Student: What is the target, and where is its site?

Tutor: It is a gluconate 2-dehydrogenase subunit 3 family protein from Chloroflexota. The site spans several helices and loops, mixing hydrophobic and charged side chains.

Student: The target sequence is: MAQFFSDEQTTLTASILNRIVPSDGDFPAAGDLGVGEFLDGVVAGSAELKRSFTTGLMAVSMAASLQHSATFDALAPDAQDAILRDVESSQQEFFSELVRQTYNGYYMNTRVIETLGLEARPPQPKGFPLEVGNLNLIEQVKARGIKYRQV

The starting binder, with 92 residues, is: DDDDDDDDFDEAAEVLAEELRENFGPHGEPLVKLLKIIRRRSKKRPIPINLKLLATILKPVGYLYLPPEEREKFERIIEDFAEEEEEEEEEE

Predicted complex (target, then binder):
């Protein structure tokens, strides 16, 4: 459930993220992975980001509408990339933060970590759950149904 | 040639990989693997990956793989690495 993004902004963001980090072999595209929910949480916590993302997402959707009479998600990848390059030039603060947060959210995701071969496990002791310091990652693991031993 | 665009990132990634190996031995190997994968994927994209981004990616993953007693040292290494990048970026 989105904290800040509208339903339209959520769909638009997912389509943008799929161009920022497209699928590559076993690695899913960022938008398909749900990195948009991570971005929504980050943006919801900052008035500056709320403003820049509102303006930046609007610039993307308006470019799609004005140049192609379509929504961004309906465009061919080459047209999507051309719009994103224009927005990168005209909305530099928005685009720089978008890229940074996309990569941050992507490589913290448990599916990506598993694809990297870096399973979430207790360090040396066998069977102990992770309990400390990074509840965000633990919640992602719990959502995937990872089982704790010894419990 | 496009190799020049990748050289500074490759050099920085290798320096960090050496630091992780030196400080954590076998426990650092998953992080070195992550560095290699990020470097490979960044060569497929024109979008730049700077050192601050690399640091923010590695931090939570290292938290998962390192023993609890080594996490504080890891965070200092990563934060020092990110501070160098942050200073250069603001100067630009």
């Amino acid at each position: 459930m989105a904290q800040f993004f509208s339903d339209e902004q959520t769909t638009l963001t997912a389509s943008i993220l799929n161009r920022i980090v497209p699928s590559d072999g076993d690695f899913p595209a960022a938008g398909d992975l749900g990195v948009g929910e991570f971005l929504d949480g980050v943006v919801a916590g900052s008035a500056e980001l709320k403003r820049s993302f509102t303006t930046g997402l609007m610039a993307v959707s308006m470019a799609a509408s004005l140049q192609h009479s379509a929504t961004f998600d309906a465009l061919a990848p080459d047209a999507q990339d051309a719009i994103l390059r224009d927005v990168e030039s005209s909305q530099q603060e928005f685009f720089s933060e978008l890229v940074r947060q996309t990569y941050n959210g992507y490589y913290m995701n448990t599916r990506v970590i598993e694809t990297l071969g870096l399973e979430a496990r207790p360090p040396q002791p066998k069977g102990f759950p992770l309990e400390v310091g990074n509840l965000n990652l633990i919640e992602q693991v719990k959502a995937r149904g990872i089982k704790y031993r010894q419990v | 040639d496009d190799d020049d665009d990748d050289d500074d990132f490759d050099e920085a990634a290798e320096v960090l990989a050496e630091e992780l190996r030196e400080n954590f031995g076998p426990h650092g190997e998953p992080l070195v693997k992550l560095l290699k994968i990020i470097r490979r994927r960044s060569k497929k994209r024109p979008i730049p990956i700077n050192l601050k981004l690399l640091a923010t990616i590695l931090k939570p993953v290292g938290y998962l793989y390192l023993p609890p007693e080594e996490r504080e040292k890891f965070e200092r290494i990563i934060e020092d690495f990110a501070e160098e990048e942050e200073e250069e970026e603001e100067e630009e």

Tutor: All structures and binding effects here come from computation, not measurement. The starting binder has no reliably predicted position on the target.

Student: Does P60V, in binder helix 3, tend to improve or spoil modelled binding? Pro60 has no dependable contacts to compare.

Tutor: It tends to improve predicted binding, and this variant becomes the parent, the design that further substitutions build on. Val60 rests against target Asn104 and Met108. Replacing proline restores a backbone NH, which may steady the helix.

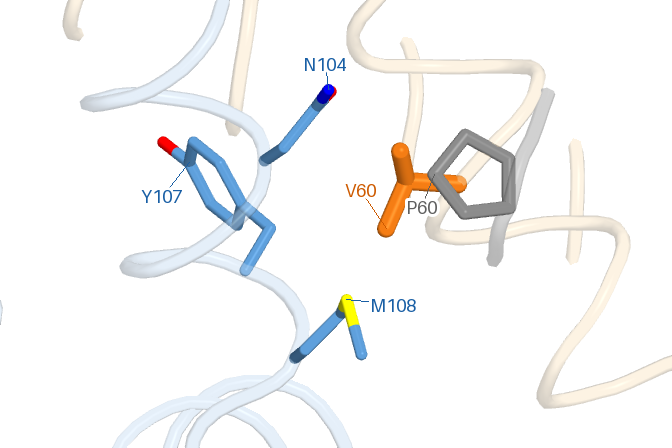
P60V near target Asn104, Tyr107 and Met108, with the old side chain gray, the new one orange and target residues blue. These views use one predicted model apiece and draw its polar contacts as dashes; a bond that most other predictions lack is treated as absent in the text.

Student: How does R41E alter recognition? Arg41, in helix 2, forms a salt bridge with target Asp24, lies against Phe27 and Tyr106, and hydrogen-bonds to Tyr106, Tyr107 and the Pro22 backbone.

Tutor: Predicted recognition worsens sharply, and the binder has no settled placement. Glutamate probably repels Asp24 and cannot replace arginine's hydrogen-bond donors.

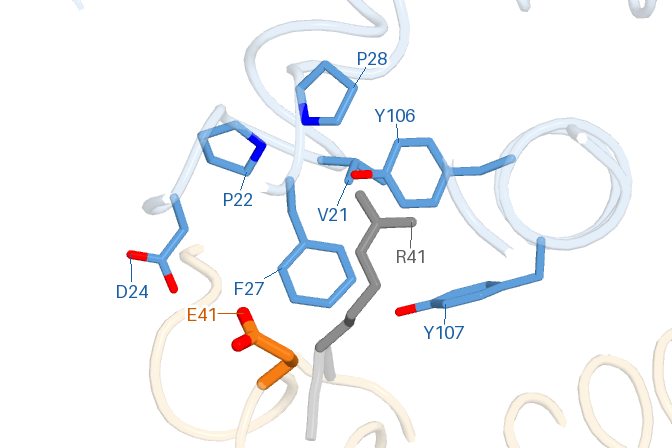
R41E near target Pro22, Asp24, Phe27, Tyr106 and Tyr107.

Student: Is the binder predicted to bind better with K33L, K44E and R71L? Lys33 touches target Ala120, loop residue Lys44 grazes Asp24, and Arg71 has no consistent partner.

Tutor: No, it is predicted to bind worse, with an uncertain position. Another acid near Asp24 could be responsible, but the substitutions cannot be separated.

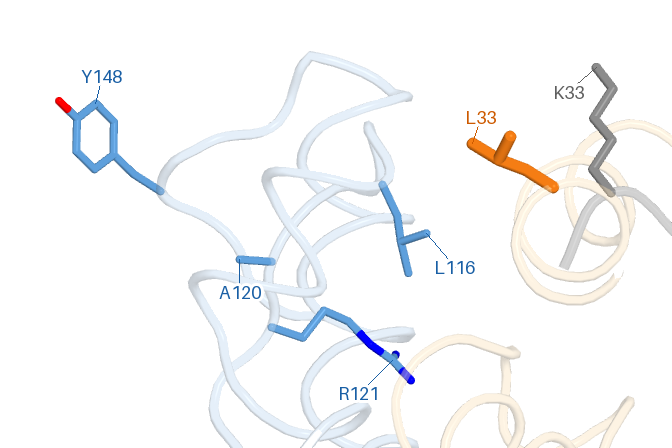
K33L near target Leu116, Ala120 and Arg121.

Student: Do P46T, L53V and Y65R improve complementarity? Loop residue Pro46 meets target Pro22 and Asp81, and its backbone hydrogen-bonds to Arg85. In helix 3, Leu53 contacts Val99 and Arg100, while Tyr65 touches Pro123 and hydrogen-bonds to the Ile113 backbone.

Tutor: No, modelled binding worsens and no clear arrangement emerges. Shortening Leu53 or replacing an aromatic ring with a charge may cost packing.

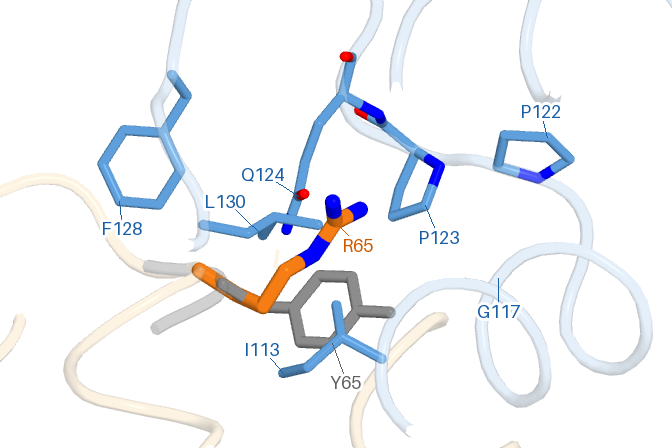
Y65R near target Ile113, Pro123 and Phe128.

Student: Does P46L alone, replacing that same proline, help or spoil computed binding?

Tutor: It seems to do neither in the prediction, so the parent stays. Leu46 nestles against target Asp81, Leu84 and Arg85. The binder shifts: Tyr63 gains Val141 and Arg144, and Leu64 gains Leu137, but Leu53 loses Val99 and Thr56 loses Arg100. These gains and losses may cancel.

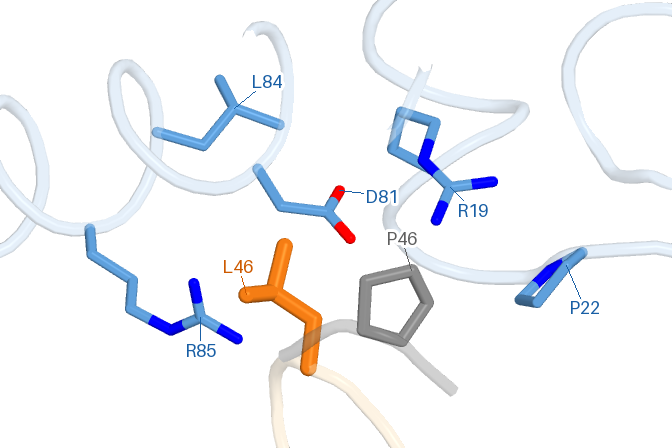
P46L near target Pro22, Asp81, Leu84 and Arg85.

Student: How do R40W, V61F and L66V alter recognition? Arg40 pairs with target Asp24, Val61 sits against Tyr107, and Leu66 has no regular contact.

Tutor: Computed recognition worsens, leaving the docking unresolved. Tryptophan gives up the salt bridge, and phenylalanine may crowd Tyr107; either could contribute.

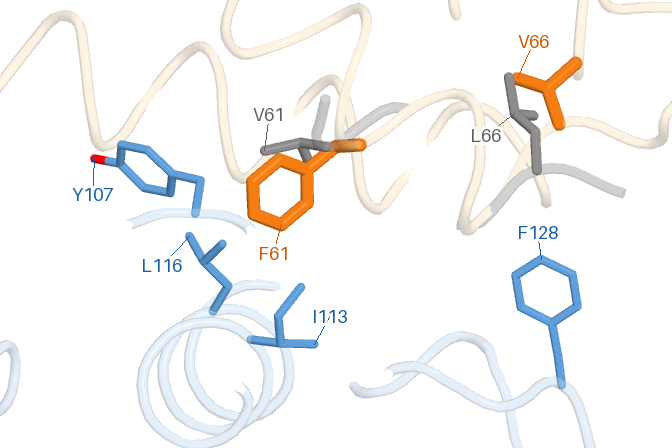
V61F and L66V near target Tyr107, Ile113 and Leu116.

Student: Is predicted binding better with I37V, K44F and P46A? Ile37, in helix 2, contacts target Phe27, Leu116 and Glu119. Lys44 skims Asp24, and Pro46 meets Pro22, Asp81 and Arg85.

Tutor: No, it is expected to be worse, with no dependable placement. Losing the positive charge near Asp24 might matter, but the contacts do not single out a cause.

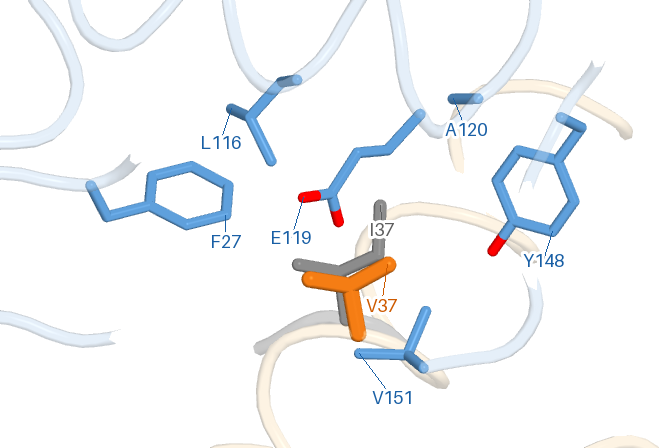
I37V near target Phe27, Leu116 and Glu119.

Student: Do R45E, L53F and V61A improve the fit? Loop residue Arg45 touches and hydrogen-bonds to target Tyr103. Leu53 lies on Val99 and Arg100, and Val61 on Tyr107.

Tutor: No, predicted binding worsens greatly, and the binder's position is unclear. Reversing a loop charge while enlarging one hydrophobic side chain and shrinking another plausibly disturbs neighboring contacts together.

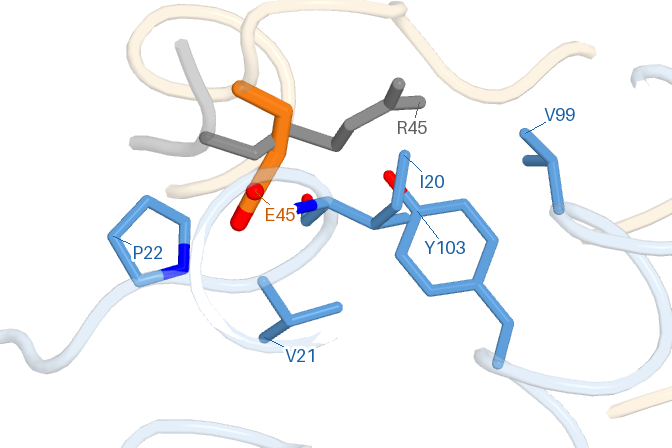
R45E near target Ile20, Pro22 and Tyr103.

Student: Do R40W, P46Y, I47N and I49H tend to improve or spoil modelled binding? Arg40 pairs with target Asp24. In the loop, Pro46 meets Pro22, Asp81 and Arg85, Ile47 contacts Leu84 and Phe95, and Ile49 touches Tyr103.

Tutor: They spoil predicted binding badly, and no trustworthy complex forms. Polar replacements for the isoleucines probably suit that hydrophobic surface poorly, though the other substitutions may share the blame.

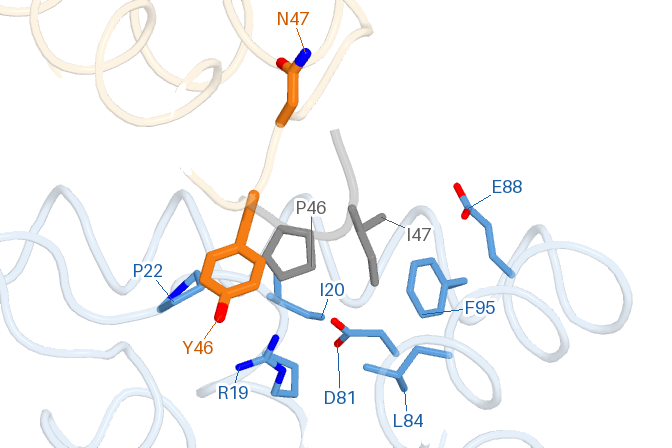
P46Y and I47N near target Pro22, Asp81, Leu84 and Phe95.

Student: How does E86K alter recognition? Glu86, in helix 4, makes no lasting target contact.

Tutor: Modelled recognition is essentially unchanged, and the parent stays. The binder moves, but Lys86 finds no steady partner either, which probably explains why the charge matters little.

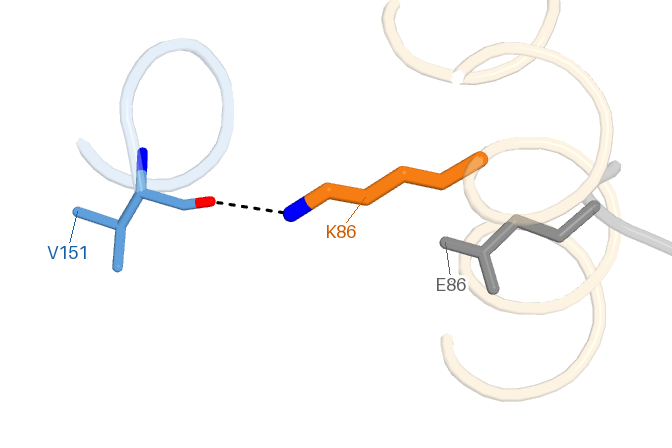
E86K with target Val151.

Student: Is the binder expected to bind better with L34F, R40E and R71P? Leu34, in helix 2, rests on target Leu116 and Ala120, Arg40 pairs with Asp24, and Arg71 lacks a stable contact.

Tutor: No, worse by prediction, and its placement is doubtful. Glutamate may repel Asp24, phenylalanine may be too bulky, and proline could disrupt helix 4.

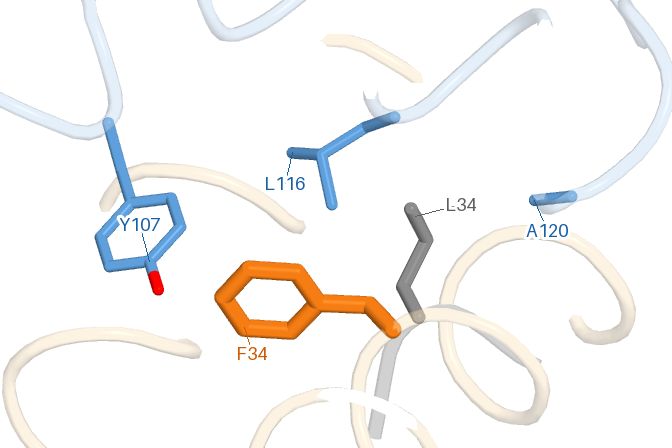
L34F near target Tyr107, Leu116 and Ala120.

Student: Do K52L, T56Q, Y65F and E89I improve complementarity? Thr56 contacts target Arg100, and Tyr65 meets Pro123 and the Ile113 backbone. Lys52 and Glu89 have no consistent partners.

Tutor: Yes, predicted binding improves, making this the parent. The binder shifts, with Gln56 only brushing Arg100 and Phe65 only brushing Ile113; Leu52 and Ile89 find no regular contact. These contacts do not explain the gain, though the tyrosine's hydrogen bond appears dispensable.

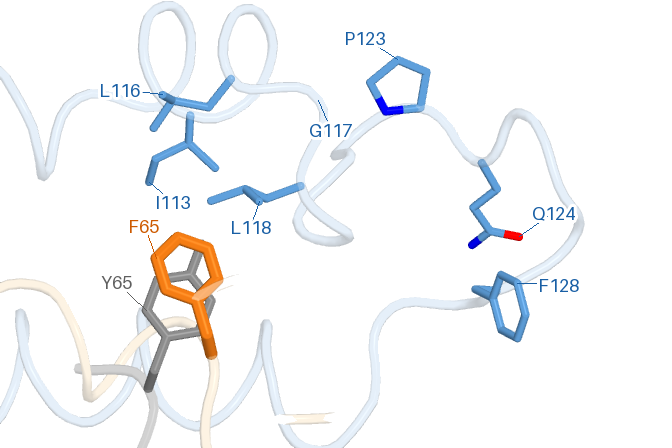
Y65F near target Ile113, Leu118 and Pro123.

Student: Do I37A, P46L and K59Y help or spoil predicted binding? Ile37 now touches target Phe27 and Leu116, Pro46 touches Asp81, and Lys59, in helix 3, has no steady partner.

Tutor: They improve computed binding and are carried forward. Ala37 keeps Leu116, and Tyr59 reaches Asn134 and Leu137. Leu46 contacts Asp81, Leu84 and Arg85, and its backbone hydrogen-bonds to Arg149. As the binder resettles, Lys33 gains Gly117 and Leu118, and the Ile47 backbone bonds to Tyr103, while Arg40 loses Asp24, Arg41 loses Pro22 and Leu53 loses Val99. Broader packing may help, but P46L alone made little difference earlier, so it cannot simply take the credit.

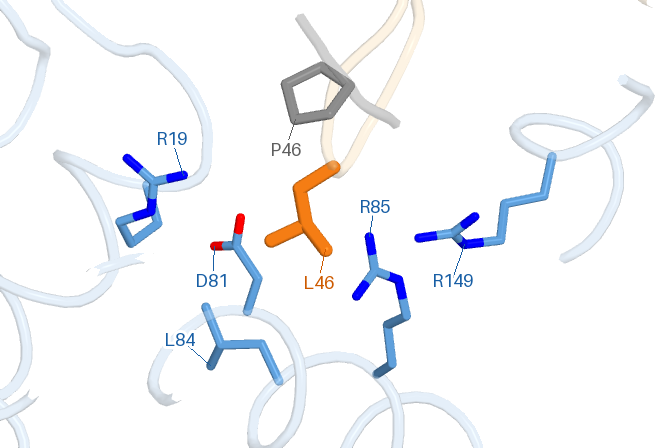
P46L near target Asp81, Leu84, Arg85 and Arg149.

Student: How do R45G, I47V and E92Q alter recognition? Arg45 now only grazes target Ile20, Pro22 and Tyr103. Ile47 contacts Phe95, Val99 and Tyr148, with a backbone hydrogen bond to Tyr103. Glu92 has no regular contact.

Tutor: Predicted recognition improves, and this becomes the parent. Gly45 grazes the same residues, Val47 keeps all but Tyr148, and Gln92 stays unpartnered. With another shift, Lys44 settles against Asp24, Leu46 against Ile20 and Leu53 against Arg100, while Leu46 releases Arg149 and Asn50 releases Lys147 and Tyr148. A more flexible, less bulky loop may seat better, though no substitution is isolated.

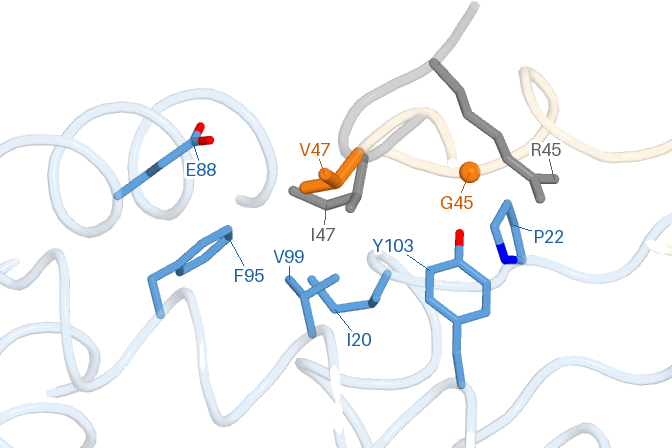
I47V and R45G near target Ile20, Phe95, Val99 and Tyr103.

Student: Is modelled binding better with D5N, Y63L and E86K? Asp5, in helix 1, has no steady contact. Tyr63 hydrogen-bonds to target Gln140 and rests on Arg144, and Glu86 now forms a salt bridge with Arg149.

Tutor: No, predicted binding is about the same, so the parent stays. The binder shifts; Asn5 remains unpartnered, Leu63 keeps Arg144, and Lys86 touches Val151. The lost polar contacts seem either inessential or compensated.

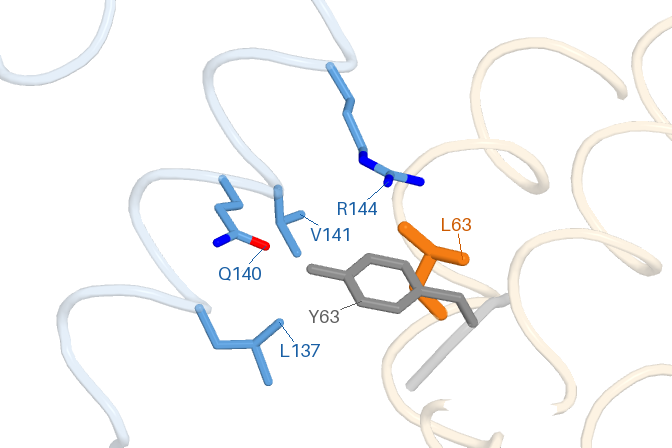
Y63L near target Gln140, Val141 and Arg144.

Student: Which design is best overall?

Tutor: The variant that adds R45G, I47V and E92Q, retaining P60V, K52L, T56Q, Y65F, E89I, I37A, P46L and K59Y. It is predicted to bind far better than the start, with a confidently modelled interface.

Its sequence is: DDDDDDDDFDEAAEVLAEELRENFGPHGEPLVKLLKAIRRRSKKGLVPINLLLLAQILYVVGYLFLPPEEREKFERIIEDFAEEEEEEIEEQ

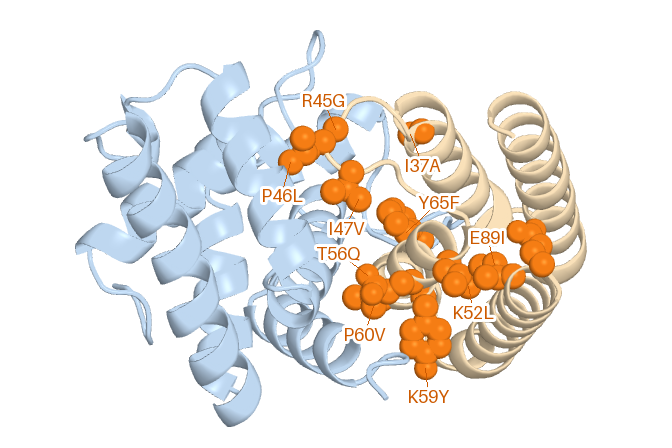
The final complex, with the target pale blue, the binder pale orange and side chains that differ from the start as orange spheres.

Student: What does this target want from a binder?

Tutor: The predictions favor positive charge facing target Asp24, supplied by binder Arg41 and Lys44. Arg41 also contacts Phe27 and Tyr107, and binder Leu34 and Ile38 flank Tyr107.

In the loop, they favor aliphatic side chains: binder Leu46 against target Ile20 and Leu84, Val47 against Phe95 and Val99, and Ile49 against Tyr103.

Along helix 3, they favor valine over proline at 60, beside target Asn104, Val141 and Arg144. Binder Leu53, Ile57 and Val61 cover the stretch from Arg100 to Met108, while Gln56 hydrogen-bonds to Arg100 and Asn104. Binder Tyr59, Leu64 and Phe65 extend the packing to Tyr148, Leu137 and Leu118, respectively, and Glu75 pairs with Arg144.

The clearest thing to avoid is glutamate at 41. Acids at 40, 44 or 45, polar residues at 47 and 49, and resizing 53 or 61 also look unfavorable in the predictions, though that evidence comes only from combined substitutions.